User: How does this starting antibody Fv sit on small ribosomal subunit protein uS15?

Target: MYLTSEKKEEIFSKHGKGKNDTGSAEGQIALFTHRIAHLSEHLKTNRKDYNTERSLVMLVGKRRSLLDYLMKKDIIRYRAIVKELGLRK

Starting design: VH: QVQLVQSGAEVKKPGASVKVSCKASGYTFTDYHINWVRQAPGQGLEWMGDILVFVSLPQYDKKFQGRVTMTRDTSISTAYMELSRLRSDDTAVYYCARKLVGYTNETGFDVWGQGTTVTVSS VL: DIQMTQSPSFLSASVGDRVTITCRASQGINNRLAWYQQKPEKAPKRLIYAASTLQSGVPSRFSGSGSGTEFTLTISSLQPEDFATYYCQQDYSNTPTFGQGTKLEIK

Advisor: The structures are computed, and each outcome reflects a model's rating of the predicted interface rather than a measurement. Numbering is sequential along each chain.

The heavy chain lies against a largely helical surface. In its CDR-H2, Phe54 and Val55 cover target Leu56, Leu57 rests against target Leu43 and Lys44, and Asp50 forms a salt bridge with Arg47 in a target loop. Heavy-chain His33 and the backbone of heavy-chain Gly102 hydrogen-bond to target Glu53.

User: Besides touching target Leu43 and Lys44, heavy-chain Leu57 makes a backbone hydrogen bond to target Arg47. Is the L57H variant a stronger binder?

Advisor: No, it's predicted to be weaker, so the start remains the current lead. The model cannot place this design reliably. Histidine's polar ring is probably a poor substitute for leucine against target Leu43.

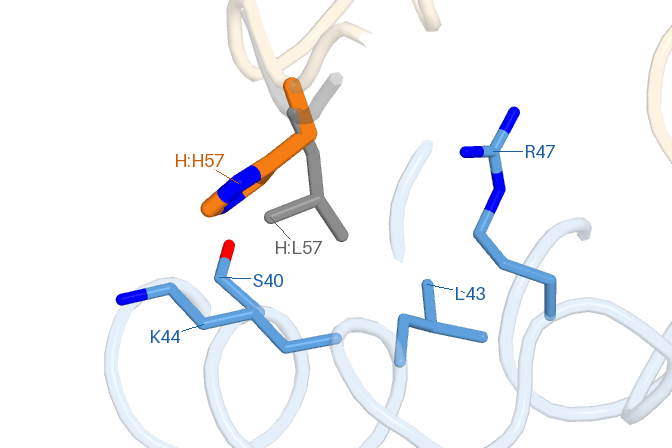
Heavy-chain L57H, with the old side chain gray, the new one orange, and target Ser40, Leu43, Lys44 and Arg47 blue. Here and below, any dashes link polar atoms that lie close in one sampled model; only those that persist from model to model count as bonds in the text.

User: Heavy-chain Leu52 grazes target Leu43, Arg47 and Glu53, beside the same patch. Does heavy-chain L52D/L57W weaken binding?

Advisor: Yes, it's predicted to, and the pose is uncertain. A charge near nonpolar surface or tryptophan's bulk could be responsible.

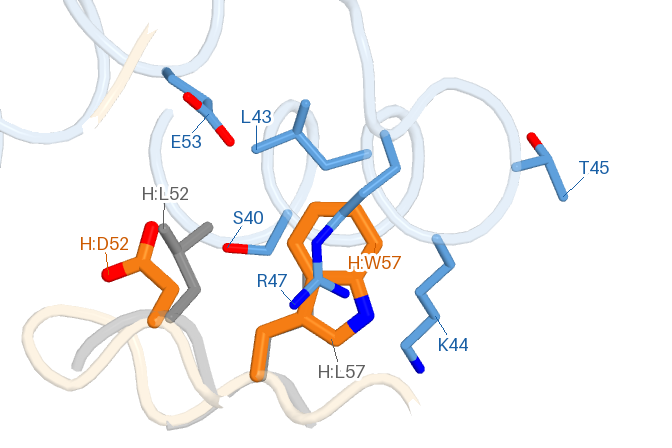
Heavy-chain L52D/L57W laid onto the earlier design's pose, near target Leu43, Lys44, Arg47 and Glu53.

User: Take heavy-chain D31S/L57I/P58K with light-chain N94S. Heavy-chain Asp31 has no stable contact, while heavy-chain Pro58 and light-chain Asn94 skim target Arg47. True or false: this design no longer binds as well as the current lead.

Advisor: False; it's predicted to bind about as well, and the lead stays. Heavy-chain Ile57 sits against target Ser40, Leu43 and Lys44, suggesting that this patch accepts another aliphatic side chain.

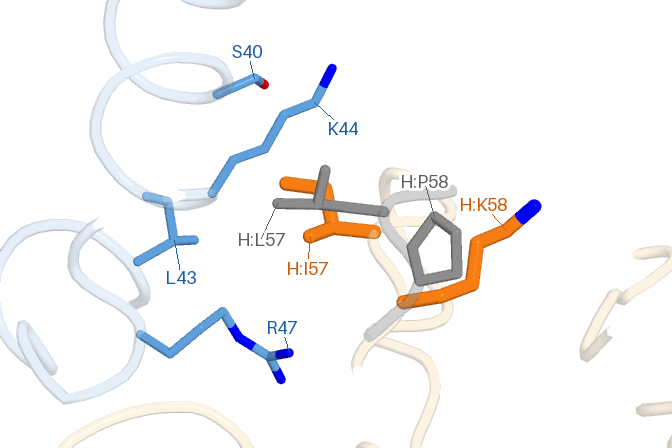
Heavy-chain L57I/P58K beside target Ser40, Leu43, Lys44 and Arg47.

User: Heavy-chain Gln59 leans on target Arg47, and heavy-chain Gly102 bonds to target Glu53. Would Q59E/G102Q be worth keeping?

Advisor: No, predicted binding declines. No dependable pose shows why, though glutamine may not fit where glycine brings the backbone close to the target.

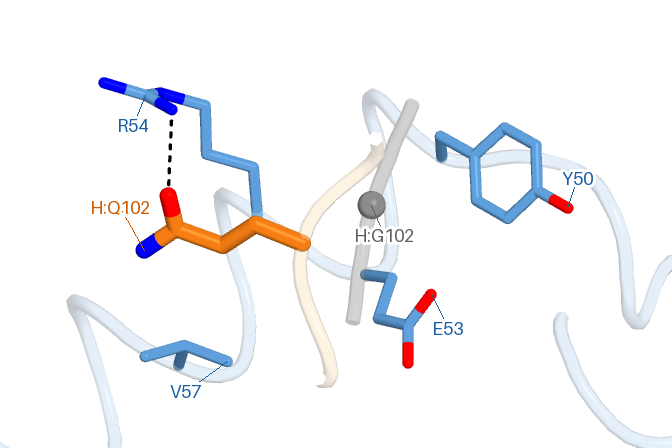
Heavy-chain G102Q near target Tyr50, Glu53, Arg54 and Val57.

User: Heavy-chain Tyr103 contacts target Tyr50, while heavy-chain Thr104 has no regular partner. Is the Y103N/T104P variant a stronger binder?

Advisor: Yes, it's modelled as stronger and becomes the current lead. Heavy-chain Pro104 takes over the packing against target Tyr50, which heavy-chain Asn103 only brushes, and heavy-chain Gly102 gains a backbone hydrogen bond to target Arg54. Proline may also stiffen the loop, but neither mutation is tested alone.

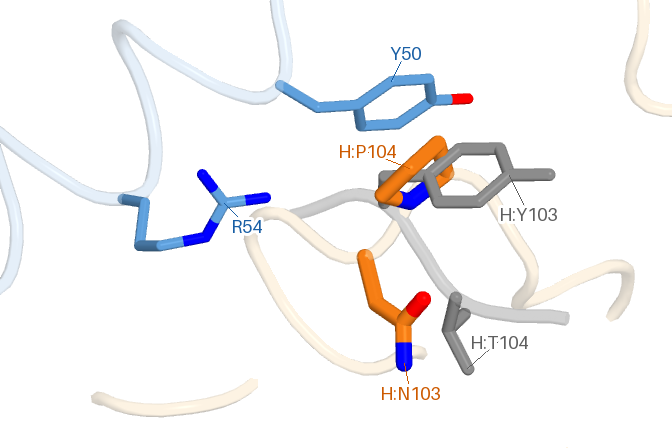
Heavy-chain Y103N/T104P with target Tyr50 and Arg54.

User: Heavy-chain Val101 now touches target Glu53 and Val57, and heavy-chain Leu57 still covers target Leu43 and Lys44. Does L57E/V101F weaken binding?

Advisor: Yes, the predicted loss is large, with no trustworthy pose. Charge on the nonpolar patch and a bulky ring in CDR-H3 may both contribute.

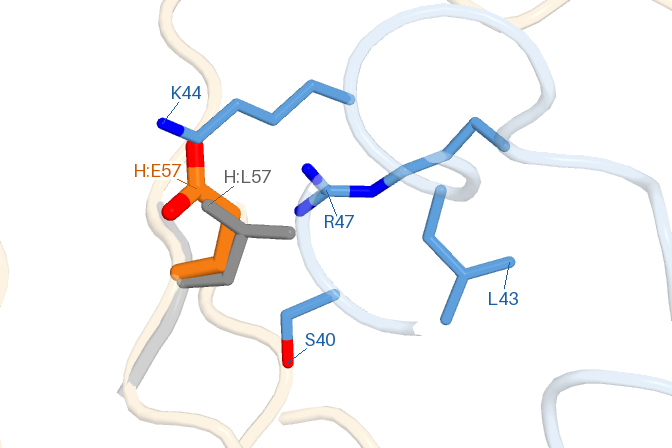
Heavy-chain L57E laid onto the earlier design's pose, near target Ser40, Leu43, Lys44 and Arg47.

User: Heavy-chain Pro58 only just reaches target Arg47. True or false: with P58E, the binder falls behind the current lead.

Advisor: False; computed binding is about the same, and proline stays. The glutamate also hardly reaches target Arg47, so the opposite charges form no salt bridge.

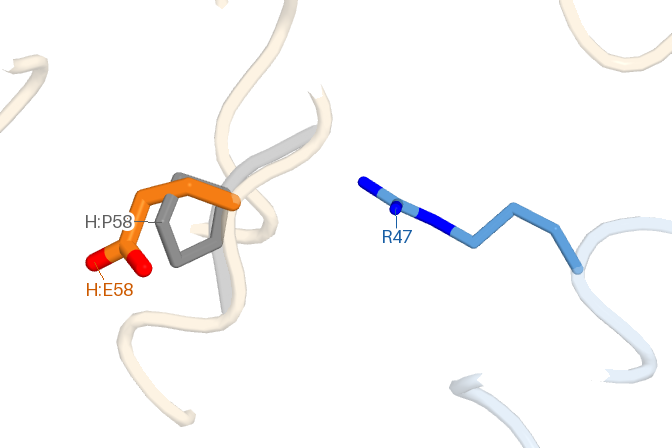
Heavy-chain P58E beside target Arg47.

User: In the current lead, heavy-chain Leu52 contacts target Arg47, and heavy-chain Phe54 covers target Leu56 and Val57. Light-chain Asp91 makes a backbone hydrogen bond to target Lys48, which light-chain Asn94 grazes. Would heavy-chain L52M/F54L with light-chain D91E/N94S be worth keeping?

Advisor: Yes, predicted binding improves, making this the current lead. Heavy-chain Met52 lies against target Glu53 and Leu56, and heavy-chain Leu54 against target Val57 and Val60. The mutated light-chain positions keep their contacts, so a better fit along the helix is plausible, though the mutations aren't separated here.

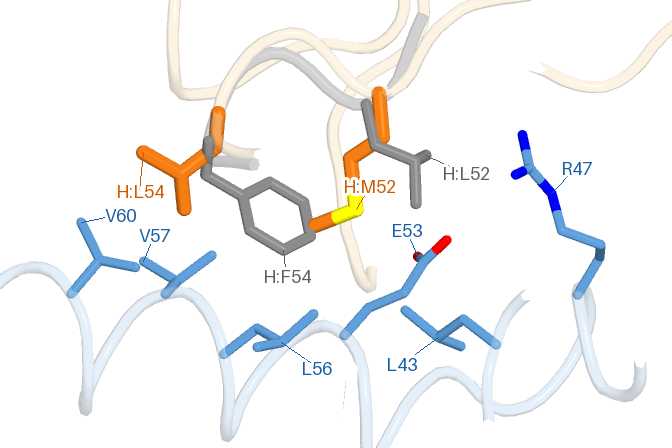
Heavy-chain L52M/F54L near target Arg47, Glu53, Leu56, Val57 and Val60.

User: Heavy-chain Asp50 pairs with target Arg47, and the heavy-chain Gly102 backbone bonds to target Glu53 and Arg54. Is the D50G/G102I variant a stronger binder?

Advisor: No, it's predicted to be far weaker. The salt bridge and those hydrogen bonds disappear. Heavy-chain Ile102 reaches target Val57, apparently too little compensation.

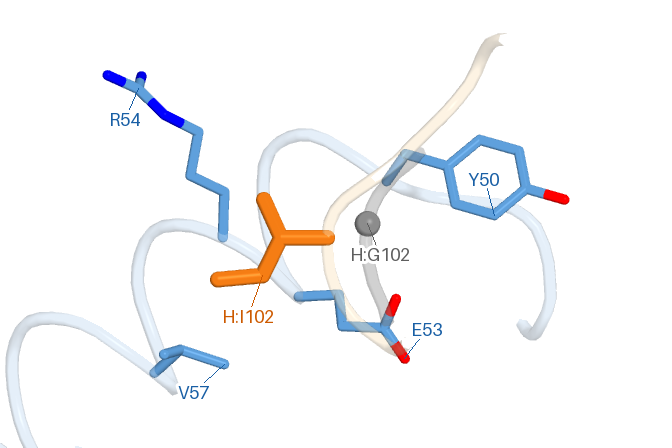
Heavy-chain G102I among target Tyr50, Glu53, Arg54 and Val57.

User: Heavy-chain Val101 rests on target Glu53, and the light-chain Glu91 backbone bonds to target Lys48. Does heavy-chain V101Y with light-chain E91D weaken binding?

Advisor: Yes, in the prediction it does. Light-chain Asp91 keeps the bond, while heavy-chain Tyr101 shifts to target Val57. Heavy-chain Lys99 and light-chain Arg32 also come close to target Lys48, so altered packing or charge repulsion could be the cause.

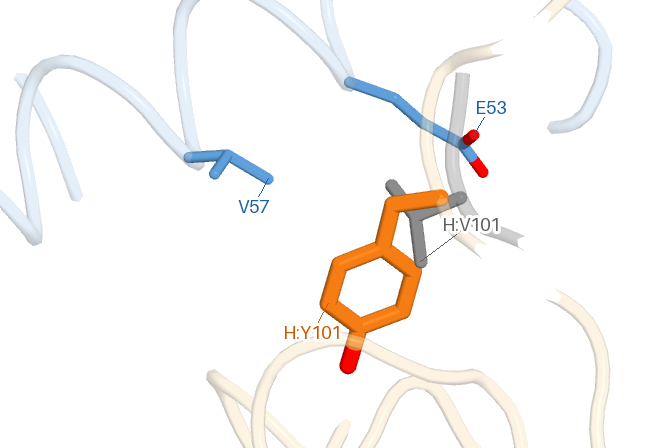
Heavy-chain V101Y with target Glu53 and Val57.

User: Light-chain Pro96 makes no lasting contact. True or false: with P96D, the binder no longer binds as well as the current lead.

Advisor: False; it's expected to bind better, and becomes the current lead. Light-chain Asp96 forms a salt bridge with target Lys48. That pairing seems to outweigh the backbone hydrogen bonds lost from heavy-chain Pro58 and light-chain Glu91.

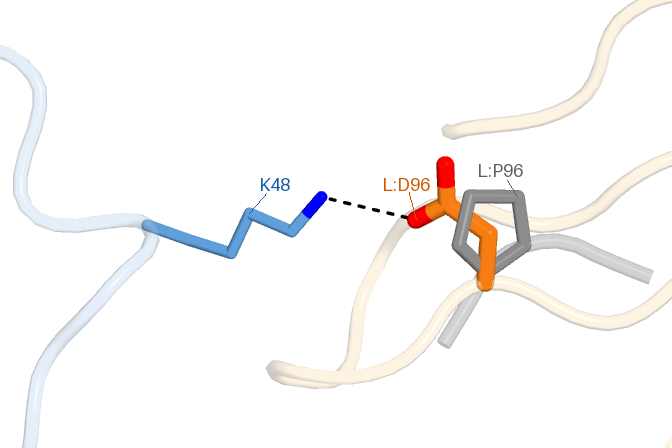
Light-chain P96D beside target Lys48.

User: Light-chain Ser94 lightly brushes target Arg47 and Lys48. Would S94N be worth keeping?

Advisor: Not especially; predicted binding barely changes, so the lead stays. The asparagine hydrogen-bonds to the backbone of target Thr45 and Arg47, and light-chain Glu91 and Ser93 gain backbone bonds to target Lys48. These added contacts don't explain the flat result.

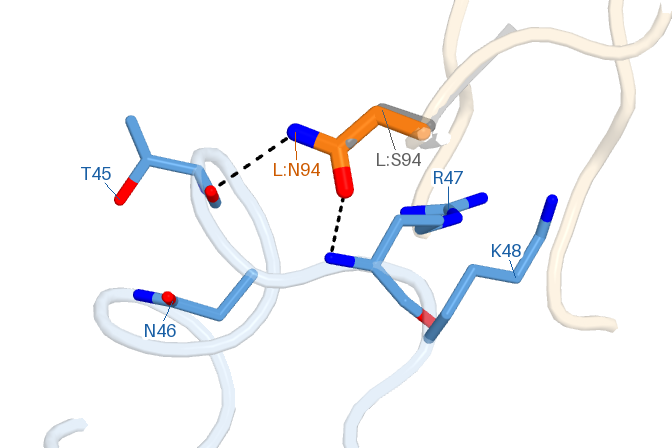
Light-chain S94N along target Thr45, Asn46, Arg47 and Lys48.

User: Heavy-chain Val55 touches target Leu56, and light-chain Ser94 still skims the target loop. Does heavy-chain V55I with light-chain S94W make a stronger binder?

Advisor: No, it's modelled to bind about as well and isn't carried forward. Light-chain Trp94 hydrogen-bonds with target Lys44 and Arg47, but heavy-chain Leu57 loses its hold on that arginine, and heavy-chain Ile55 makes only glancing contacts. Gains and losses may cancel.

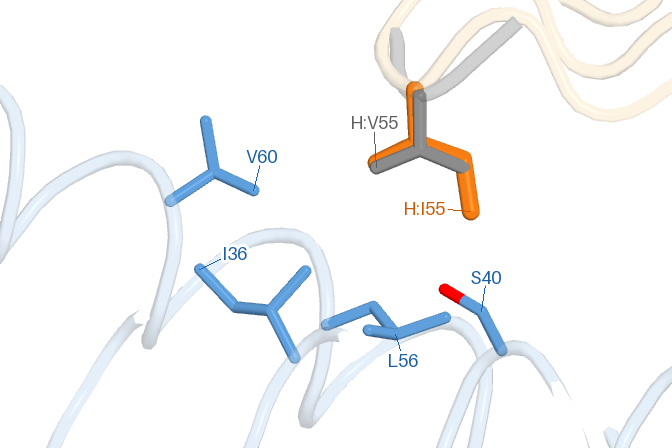
Heavy-chain V55I near target Ile36, Ser40, Leu56 and Val60.

User: Light-chain Glu91 now only grazes target Lys48 and Tyr50, as light-chain Ser94 does target Arg47 and Lys48. Does E91D/S94N weaken binding?

Advisor: No, it strengthens predicted binding, and this design, with both starting residues restored, becomes the current lead. Light-chain Asp91 and Ser93 make backbone hydrogen bonds to target Lys48, while light-chain Asn94 bonds to the backbone of target Thr45 and Arg47. Since S94N alone changes little, the shorter aspartate seems to matter, at least alongside asparagine.

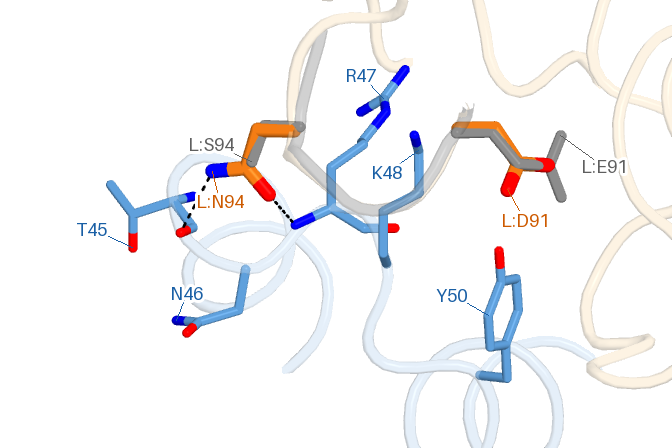
Light-chain E91D/S94N near target Thr45, Arg47, Lys48 and Tyr50.

User: Heavy-chain Asp50 still pairs with target Arg47, and heavy-chain Leu57 spans target Ser40, Leu43, Lys44 and Arg47. True or false: D50S/L57F binds less well than the current lead.

Advisor: True, according to the prediction. Heavy-chain Ser50 offers a hydrogen bond in place of the salt bridge, and heavy-chain Phe57 loses target Leu43 and Arg47. Either change could account for the decline.

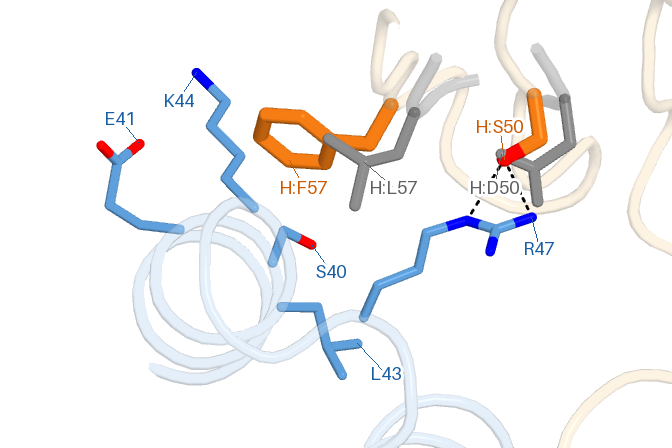
Heavy-chain D50S/L57F beside target Ser40, Leu43, Lys44 and Arg47.

User: Heavy-chain Lys99 hydrogen-bonds to target Tyr50 but sits near the like charge of target Lys48. Heavy-chain Gly102 bonds to target Glu53. Would K99H/G102F be worth adopting?

Advisor: No, computed binding declines. Heavy-chain His99 has no consistent contact, and heavy-chain Phe102 lies across target Glu53, Arg54 and Val57 without the backbone bond. The lost hydrogen bonds probably cost more than the added packing and reduced repulsion return.

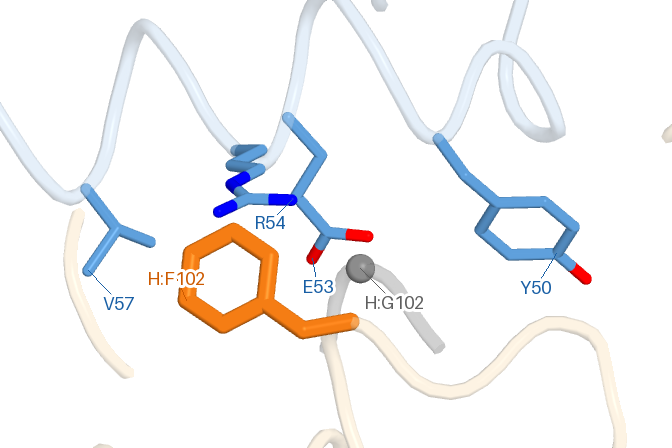
Heavy-chain G102F among target Tyr50, Glu53, Arg54 and Val57.

User: Heavy-chain Val101 still rests on target Glu53. Does V101Y alone give a stronger binder?

Advisor: No, it's predicted to be weaker. Tyrosine keeps target Glu53 and adds target Val57, so the contacts don't explain the loss. The loop may simply suit compact valine better.

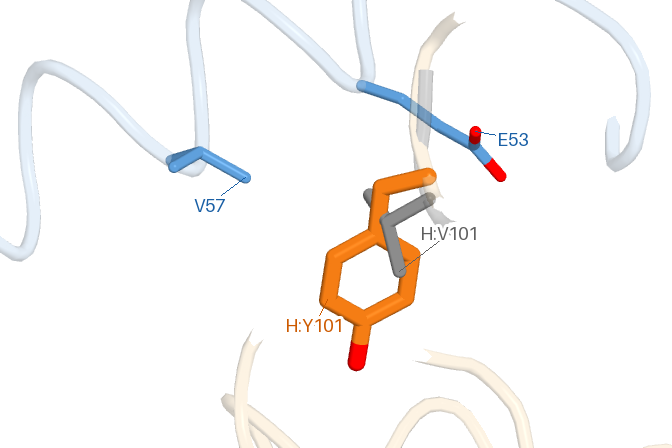
Heavy-chain V101Y next to target Glu53 and Val57.

User: Does heavy-chain V101P, at that same contact with target Glu53, weaken binding?

Advisor: Yes, predicted binding falls sharply. Proline scarcely reaches target Glu53, heavy-chain Pro104 loses target Tyr50, and CDR-H2 contacts shift. Proline restricts the backbone and lacks an amide hydrogen, so here it may distort the loop.

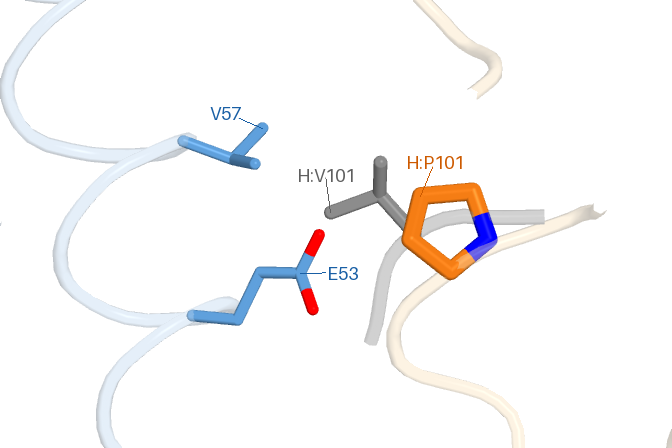
Heavy-chain V101P with target Glu53 and Val57.

User: Which design ranks highest overall?

Advisor: The one carrying heavy-chain L52M/F54L/Y103N/T104P and light-chain P96D. It is predicted to bind far better than the start, with a confidently modelled interface.

Final design: VH: QVQLVQSGAEVKKPGASVKVSCKASGYTFTDYHINWVRQAPGQGLEWMGDIMVLVSLPQYDKKFQGRVTMTRDTSISTAYMELSRLRSDDTAVYYCARKLVGNPNETGFDVWGQGTTVTVSS VL: DIQMTQSPSFLSASVGDRVTITCRASQGINNRLAWYQQKPEKAPKRLIYAASTLQSGVPSRFSGSGSGTEFTLTISSLQPEDFATYYCQQDYSNTDTFGQGTKLEIK

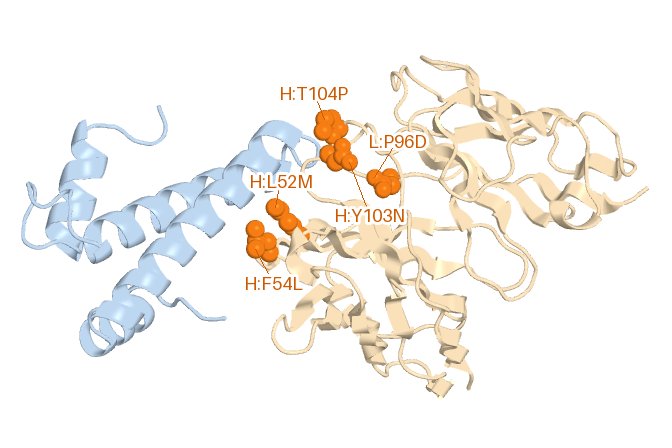
The whole final complex, with the target pale blue, the binder pale orange and side chains that differ from the start as orange spheres.

User: What does this target want from a binder?

Advisor: The predictions favor well-placed acidic partners for its basic loop: heavy-chain Asp50 for target Arg47, and light-chain Asp96 for target Lys48. Light-chain Asp91 and Asn94 together support these with hydrogen bonds. An acid that is merely nearby, as at heavy-chain position 58, adds little.

On the helices, they favor medium-sized nonpolar side chains: heavy-chain Met52, Leu54 and Val55 over target Leu56, Val57 and Val60, and heavy-chain Leu57 over target Leu43. Isoleucine appears tolerated at heavy-chain position 57, but designs with a ring or a charge there all rank lower.

Around target Glu53 and Tyr50, they favor heavy-chain Val101 and Gly102 with the Asn103 and Pro104 pair, while heavy-chain His33 retains its hydrogen bond. They argue against aromatics or proline at heavy-chain position 101. Replacing heavy-chain Asp50 or Gly102 also looks costly, though neither is mutated alone. Extra contacts by themselves do not ensure better predicted binding, especially when they displace a salt bridge or a backbone hydrogen bond.